Side-chain replacements in an antibody Fv against a glutaredoxin-like protein

The target was a glutaredoxin-like protein from Pleosporales: MFRATSRLLECQVTFFTRSTCGLCDTAKAVVQNVNKTRPLQYQEINVMEPGQEKWKEVYEFDTPVVHIDKASASETTTSSLKLMHRFKEEEVTKLMDEAERS

The starting Fv, numbered sequentially along each chain, was: VH: QVQLQQSGPRLVRPSQTLSLTCAISGDSISSSVYEWSWIRQSPSRGLEWLGRTYLNGLWSNDYAVSVKSRITVNPDTSRNQFTLQLNSVTPEDTALYYCARFGFRGKSPGNAFDYWGQGTLVTVSS VL: QSALTQPASVSGSPGQSITISCTGTSSDIGYFDLVSWYQQHPDKAPKVLLYEVSKRPSGVSSRFSGSKSGNTASLTISGLQAEDQADYHCSSYTTDFVDVFGGGTKLTVL

Structure prediction before any mutation:
């Protein structure tokens, strides 16, 4: 954990990944670059790990997926703002802006 | 079955705007797992990606640097189609134009242009 | 002038293996592993052979394989057959978040 938890103004960003996913490395770099200039609360879920069966059922064949939730959200859900597959930094920041307004 | 059907004029005069339409059947232009591109082909340059439109969270566009000042790619969700407009054409814009879907289907991450239109040969000549 | 460089032509005899290279900058092809390859027969649209460097879509023969080292991707066709005579194109997703294509390679089967 590289950041303090519970910053009230930082969006929660949940990155859904698999260990052998080439697109996942690309997308992770995009999120990390955004985090360098616009702090976010980063968490990562490997959908293939035990205990992640809910997420495996929905995302096993669609990783990477990133969810963007407002700072006060209690959990991430399938209704969260999301980007899938390949995306760029400005798409992440635009969704972070949208999440902050909700 | 997904099918991309192209339409538009085959002769355009220099300095005019080249306009082509790609109608999509068997799928939705608003699907977040696809991107919709225009690609052209000429003997001297081979295949050349021009630009795309897509909905991934938000509607977005990307354009090749070589045409960025002259190109627009627009979705038309009500007609389930997308268009190419290329302004100020010259004879160097003469090419076989394709529309293509960039797909992620097949139960694994895909990253390929998996469906193509039939191609439209556009000649730019006075 | 294409962002990715391919040989203009290659040739081989039935049963042989051939390799087609696709070279670009680190930005255009080296950084991401998002190279795809397309086969194009005369008067037809391109068809996907490989995606993500080396993955084959369902229905593509295992005679087609791919690799990438540094800034060069390679398509290898083993057990060359007459129907392999076609144009072959590489494509990559770049760090500028656009797609680029190679200039294409005409494969002749002798």
């Amino acid at each position: 954990m590289f950041r303090a938890t519970s910053r009230l103004l930082e969006c929660q960003v949940t990155f859904f990944t698999r260990s052998t996913c080439g697109l996942c490395d690309t997308a992770k770099a995009v999120v990390q670059n955004v985090n360098k200039t616009r702090p976010l609360q980063y968490q990562e879920i490997n959908v293939m790990e035990p205990g992640q069966e809910k997420w495996k059922e929905v995302y096993e064949f669609d990783t990477p997926v990133v969810h963007i939730d407002k700072a006060s959200a209690s959990e991430t859900t399938t209704s969260s703002l999301k980007l899938m597959h390949r995306f760029k930094e400005e798409e992440v920041t635009k969704l972070m802006d949208e999440a902050e307004r909700s | 079955q997904v099918q991309l059907q192209q339409s538009g004029p085959r002769l355009v005069r220099p300095s005019q705007t080249l306009s082509l339409t790609c109608a999509i059947s068997g799928d939705s232009i608003s699907s977040s797992v696809y991107e919709w591109s225009w690609i052209r082909q000429s003997p001297s340059r081979g295949l050349e990606w021009l630009g795309r439109t897509y909905l991934n969270g938000l509607w977005s566009n990307d354009y090749a640097v070589s045409v960025k000042s002259r190109i627009t790619v627009n979705p038309d969700t009500s007609r389930n189609q997308f268009t190419l407009q290329l302004n100020s054409v010259t004879p160097e814009d003469t090419a076989l134009y394709y529309c293509a879907r960039f797909g992620f289907r097949g139960k694994s991450p895909g990253n390929a242009f998996d469906y193509w239109g039939q191609g439209t040969l556009v000649t730019v000549s006075s | 002038q294409s962002a990715l460089t391919q040989p203009a032509s290659v040739s081989g005899s039935p049963g042989q293996s051939i390799t087609i290279s696709c070279t670009g900058t680190s930005s255009d092809i080296g950084y991401f592993d998002l190279v795809s390859w397309y086969q194009q027969h005369p008067d037809k649209a391109p068809k996907v052979l490989l995606y993500e460097v080396s993955k084959r879509p369902s229905g593509v023969s295992s005679r087609f394989s791919g690799s990438k080292s540094g800034n060069t991707a390679s398509l290898t066709i083993s057990g060359l057959q007459a129907e392999d005579q076609a144009d072959y194109h590489c494509s990559s997703y770049t760090t500028d978040f656009v797609d680029v294509f190679g200039g294409g390679t005409k494969l002749t089967v002798l």

All structures and binding outcomes here came from computation, and none was measured.

The first step put methionine in place of VH Lys107 and lysine in place of VL Phe32, and computed binding fell sharply. VL Phe32 had rested against target Thr26, while VH Lys107 had only grazed target Phe61. Trading a ring on the target helix for a charge may have been costly, but the variant could not be placed reliably, so its contacts were unknown.

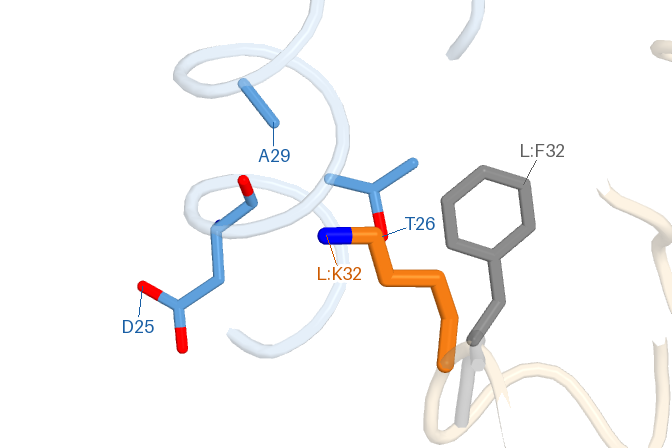
Lysine (orange) in place of VL Phe32 (gray), overlaid on the earlier pose, with target Asp25, Thr26 and Ala29 (blue). In every panel, a dashed line is a polar contact in that particular model; the text goes by what most predictions agree on, which may be fewer bonds.

Aspartate in place of VH Phe102 gave a predicted gain and became the incumbent. The ring had lain against target Arg86, and the carboxylate now formed a salt bridge with it. That charge pairing, along with new packing around the arginine, apparently outweighed the loss of hydrogen bonds to target Glu91 and Met84.

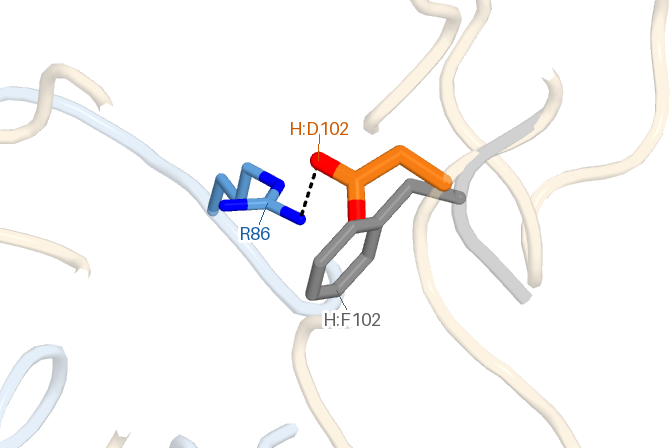
Aspartate in place of VH Phe102 beside target Arg86, with the old binder overlaid on the new pose.

Leucine in place of VH Gly103, threonine in place of VH Ser108 and tyrosine in place of VH Gly110 ranked lower. None of these positions held the target firmly before or after, and the pose shifted. Removing two glycines may have restricted the shape of CDR-H3.

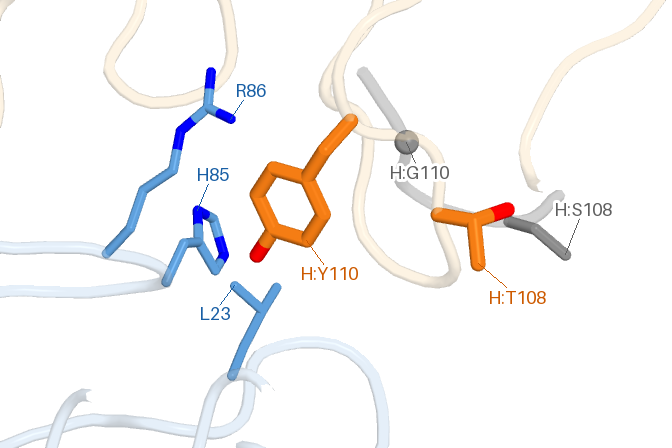
Threonine and tyrosine in place of VH Ser108 and Gly110, in the new pose, with target Leu23, His85 and Arg86.

Valine in place of VH Tyr34, alanine in place of VH Gly57 and phenylalanine in place of VH Asp102 were computed to be favorable, and all three were carried forward. The glycine had skimmed target Lys82 and Leu83, whereas alanine met the nonpolar target Leu95. VH position 34 made no lasting contact either way, and VH position 102 returned from a salt bridge to packing. The alanine's methyl group was a plausible contributor, but it was not tested alone.

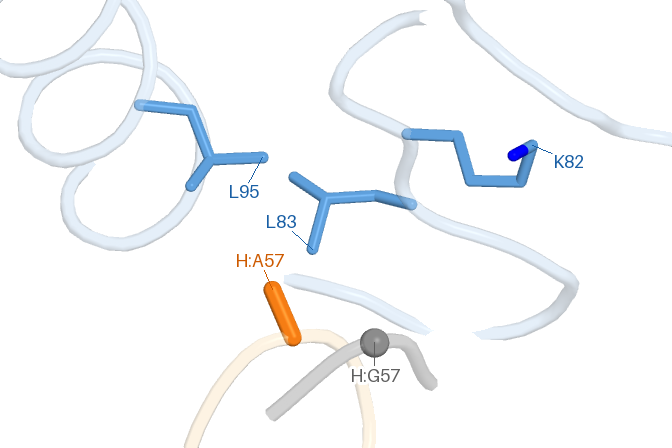
Alanine in place of VH Gly57, with target Lys82, Leu83 and Leu95.

Histidine in place of VH Tyr54 left computed binding about level, so the incumbent stayed. Tyrosine had leaned on target Glu91 and hydrogen-bonded to it, while the shorter histidine only brushed target Met84 and Arg86. That hydrogen bond therefore seemed dispensable.

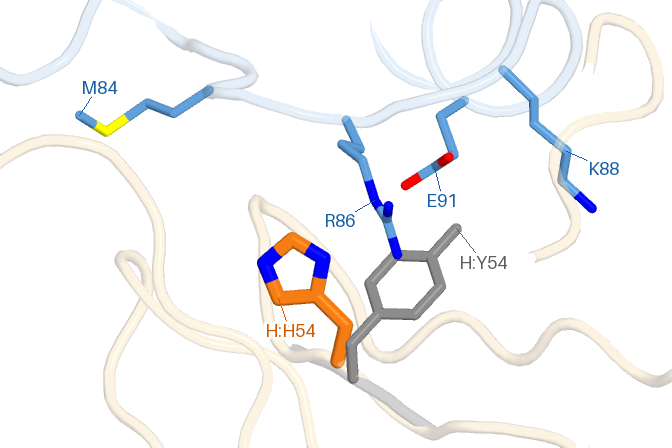
Histidine in place of VH Tyr54, with target Met84, Arg86 and Glu91.

With phenylalanine in place of VH Leu58 and serine in place of VH Gly106, computed binding went up, and both entered the incumbent. Leucine had reached only target Lys94, but the broader ring covered target Glu91, Lys94 and Leu95, a helix face where even the charged residues offer nonpolar stems. Serine gave up the glycine's backbone hydrogen bond to target Phe61, making the ring the likelier, though unproven, source of the gain.

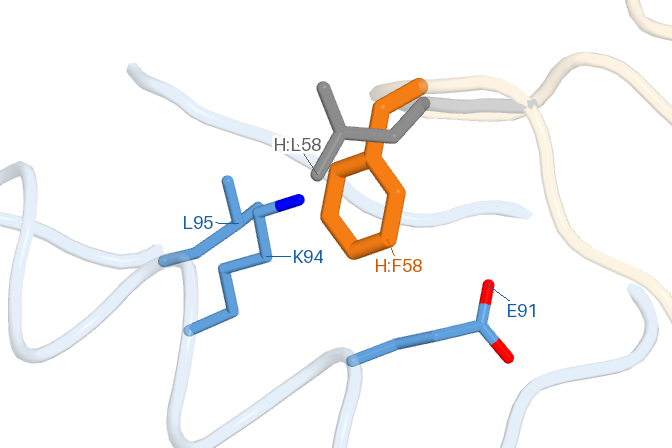
Phenylalanine in place of VH Leu58, with target Glu91, Lys94 and Leu95.

Leucine in place of VH Ala57 and tryptophan in place of VL Leu34 made a much poorer predicted binder. VH position 57 still met target Leu95, but its neighbor VH Phe58 lost target Glu91. Tryptophan kept the old leucine's contact with target Leu23 and exchanged target Gly22 for Arg86. Both replacements added bulk at existing contacts, which suggested crowding.

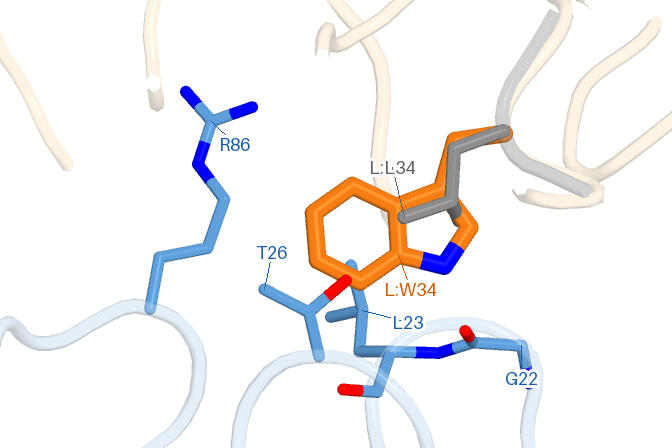
Tryptophan in place of VL Leu34, with target Gly22, Leu23 and Arg86.

Isoleucine in place of VH Glu35, asparagine in place of VH Phe58 and glutamine in place of VH Phe104 ranked about even with the incumbent and were not kept. A salt bridge to target Arg86 vanished, and the two rings' broad contacts shrank to target Lys94 and His85. New hydrogen bonds from CDR-H3 to target Phe61 and Arg86 may have compensated.

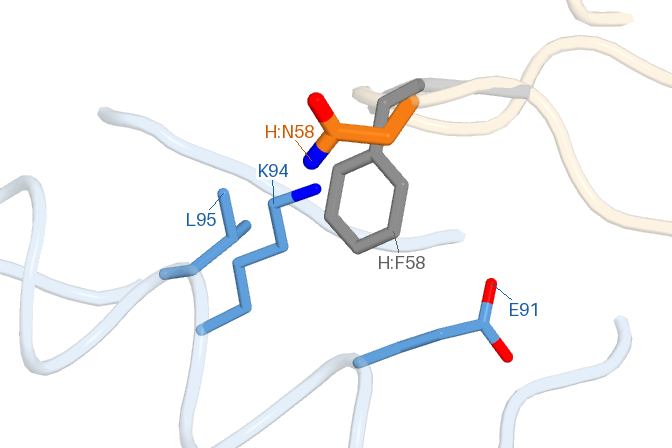
Asparagine in place of VH Phe58, with target Glu91, Lys94 and Leu95.

Histidine in place of VH Phe104 brought a predicted loss. It retained target His85 and Arg86 but no longer reached target Leu23. A smaller, more polar ring probably served that nonpolar patch less well, and unlike the preceding step, no new bonds appeared to offset it.

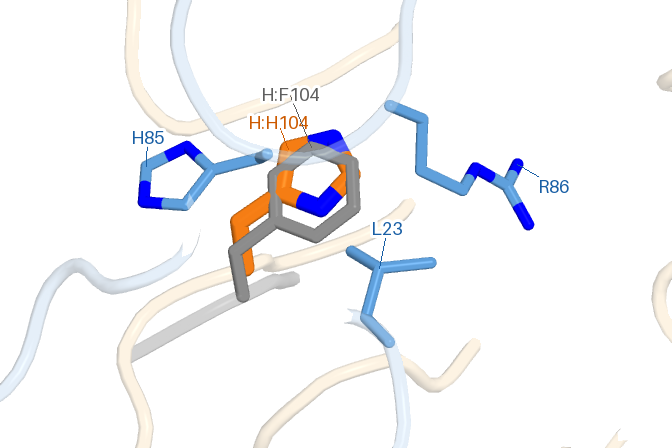
Histidine in place of VH Phe104, with target Leu23, His85 and Arg86.

Leucine in place of VH Phe58 and glycine in place of VL Leu34 were computed to be strongly unfavorable. VH position 58 retreated to target Lys94 alone, and glycine left no side chain to cover target Gly22 and Leu23. Nonpolar packing thinned at two sites, and both may have contributed.

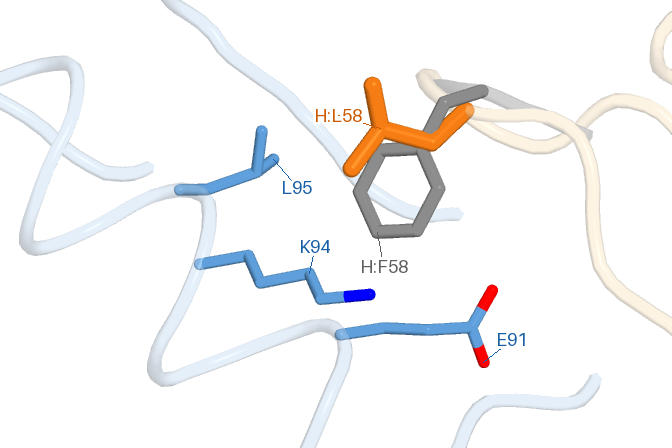
Leucine in place of VH Phe58, with target Glu91, Lys94 and Leu95.

The next step put serine in place of VH Val33, isoleucine in place of VH Ser106 and glutamine in place of VL Phe32, and it ranked lower. The new serine largely lost the valine's hold on target His85, and isoleucine lost a faint contact with target Phe61. Glutamine stayed against target Asp25 and Thr26 and added hydrogen bonds to Thr26 and the target Gly22 backbone, yet these did not rescue the combination.

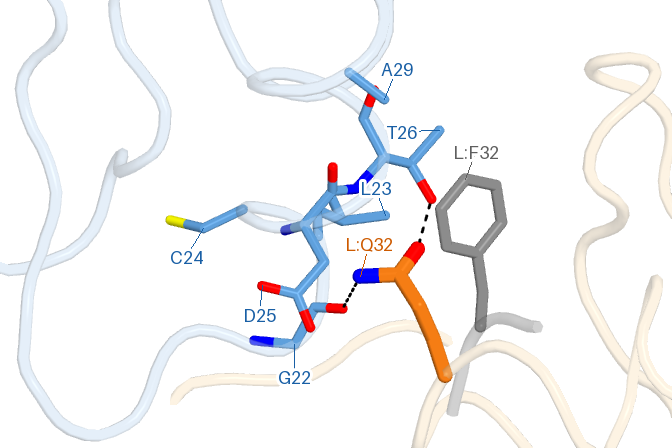
Glutamine in place of VL Phe32, with target Gly22, Asp25 and Thr26.

With phenylalanine in place of VL Tyr93, computed binding went down. Both rings sat against target Thr26 and Arg86, although VL Phe32 slipped off target Asp25. Only a hydroxyl had been removed, and the contacts did not explain why it mattered.

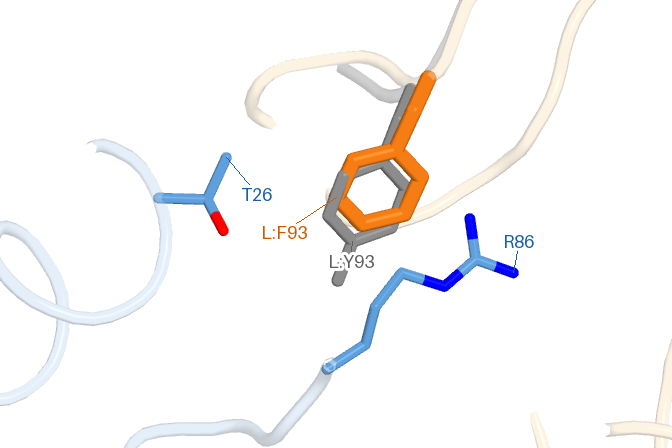
Phenylalanine in place of VL Tyr93, with target Thr26 and Arg86.

Leucine in place of VH Asn56, threonine in place of VH Ser60 and tyrosine in place of VH Phe104 gave a poorer predicted binder. Leucine touched target Leu83, Phe87 and Glu91 but could not reproduce the amide's hydrogen bonds to the backbone of target Met84 and Arg86. Threonine remained peripheral, and tyrosine lost target Leu23. Either the missing bonds or the missing packing could have been responsible.

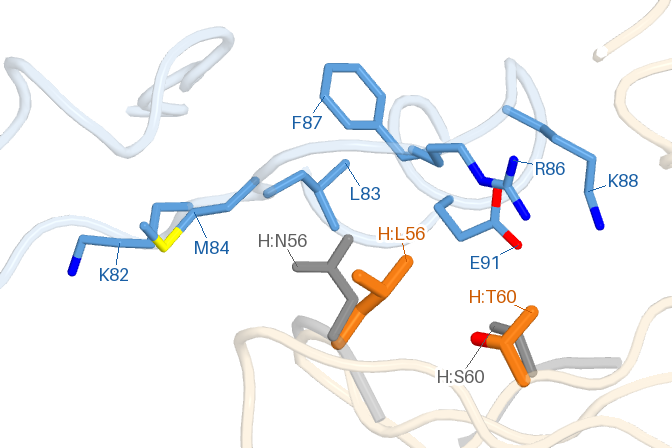
Leucine and threonine in place of VH Asn56 and Ser60, with target Leu83, Met84, Arg86, Phe87 and Glu91.

Glutamine in place of VH Phe102 caused a large predicted loss. It scarcely reached target Arg86, where the ring had rested, and contacts with target Glu91 and Lys88 were lost elsewhere. Since phenylalanine and aspartate had both served here, the arginine seemed to need an aromatic face or a negative charge, and a neutral amide offered neither.

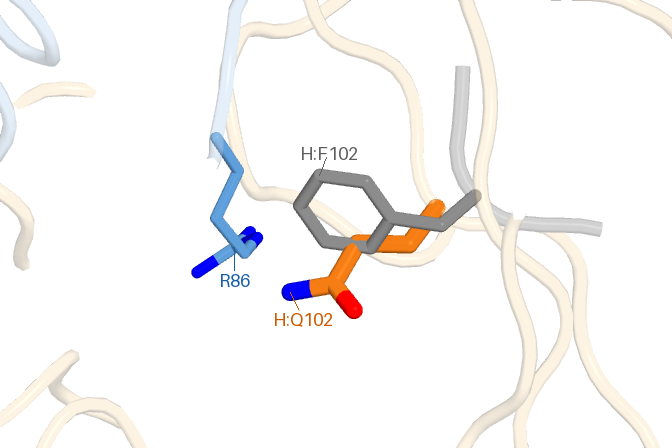
Glutamine in place of VH Phe102, with target Arg86.

Alanine in place of VH Tyr54, histidine in place of VH Ser60 and leucine in place of VL Glu52 were computed to be unfavorable. Alanine left the interface, histidine took over hydrogen bonding to target Glu91, and leucine firmed up a faint contact with target Gly22. VH Phe58, VH Asn61 and VL Phe32 each lost a contact, so the cost may have been spread widely.

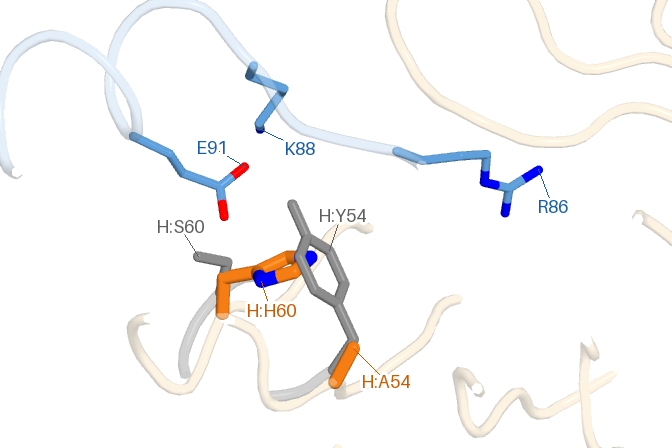
Alanine and histidine in place of VH Tyr54 and Ser60, with target Arg86, Lys88 and Glu91.

Histidine in place of VH Arg105 and glycine in place of VH Ser106 left predicted binding essentially unchanged, and the incumbent stood. The arginine's salt bridge to target Asp62 disappeared, and both new residues only grazed target Phe61. That bridge apparently added little, as is common for charge pairs that compete with water.

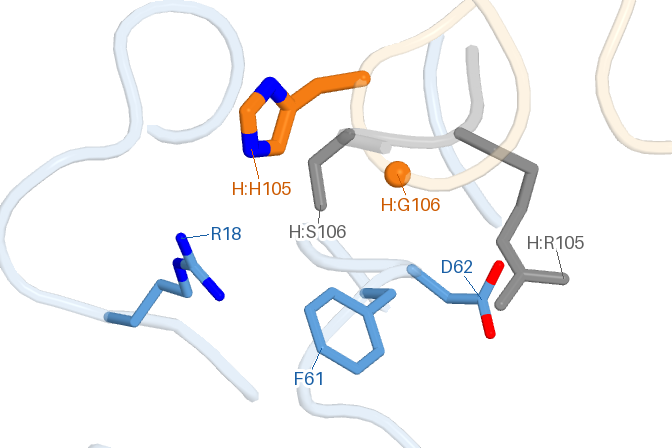
Histidine and glycine in place of VH Arg105 and Ser106, with target Arg18, Phe61 and Asp62.

Isoleucine in place of VH Ala57 and threonine in place of VH Phe104 ranked far lower. Isoleucine spread beyond target Leu95 to Leu83, Glu91 and Lys94, but VH Tyr54 lost target Glu91 and VH Phe58 lost target Leu95, perhaps through crowding. Threonine kept target Leu23 and hydrogen-bonded to target His85 while giving up the ring's contact with target Arg86. The two effects could not be separated.

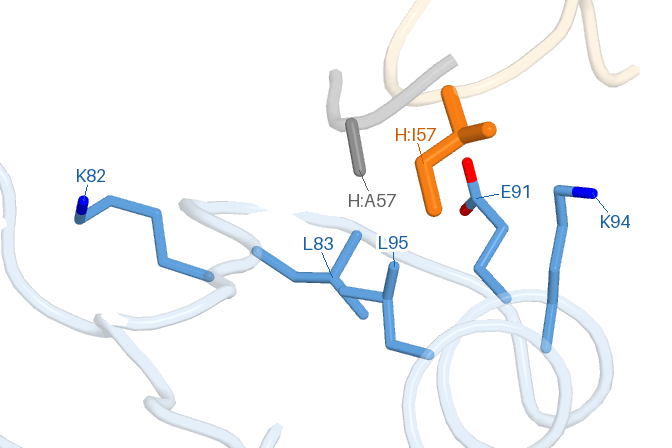
Isoleucine in place of VH Ala57, with target Leu83, Glu91, Lys94 and Leu95.

The best design overall was the incumbent from the sixth step, a far better predicted binder than the start, with a confidently modelled interface. It carried VH Val34, Ala57, Phe58 and Ser106: VH: QVQLQQSGPRLVRPSQTLSLTCAISGDSISSSVVEWSWIRQSPSRGLEWLGRTYLNAFWSNDYAVSVKSRITVNPDTSRNQFTLQLNSVTPEDTALYYCARFGFRSKSPGNAFDYWGQGTLVTVSS VL: QSALTQPASVSGSPGQSITISCTGTSSDIGYFDLVSWYQQHPDKAPKVLLYEVSKRPSGVSSRFSGSKSGNTASLTISGLQAEDQADYHCSSYTTDFVDVFGGGTKLTVL

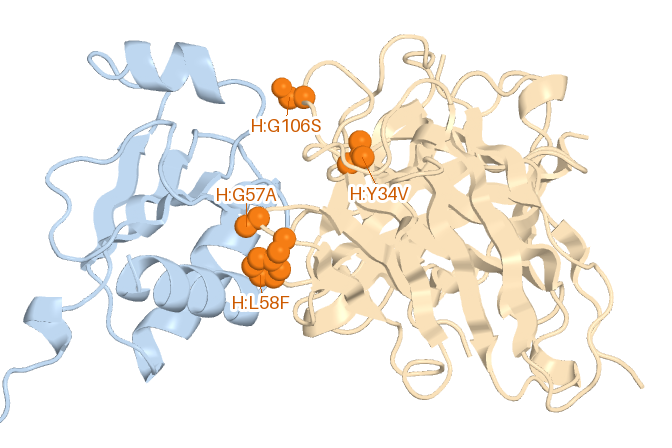
The final complex, with the target pale blue, the binder pale orange and side chains that differ from the start as orange spheres.

Taken together, the predictions favored a binder built around target Arg86, with VH Glu35 and VL Asp99 supplying salt bridges and VH Asn56 bonding to the backbone there. They called for aspartate or phenylalanine at VH 102, with aspartate ahead in the direct comparison, tyrosine at VL 93, and phenylalanine at VH 104, spanning target Leu23, His85 and Arg86.

On the flanking helices, they favored nonpolar side chains of fitting size: alanine at VH 57 beside a ring at VH 58, leucine at VL 34 and phenylalanine at VL 32. Those preferences were less certain because they came from combined replacements, and one variant tolerated asparagine at VH 58. The predictions argued against a neutral amide at VH 102 and, more tentatively, against bulk at VH 57 or at VH Gly103 and Gly110, and either extreme of size at VL 34. The polar contacts of VH Tyr54 and Arg105 appeared more open to change.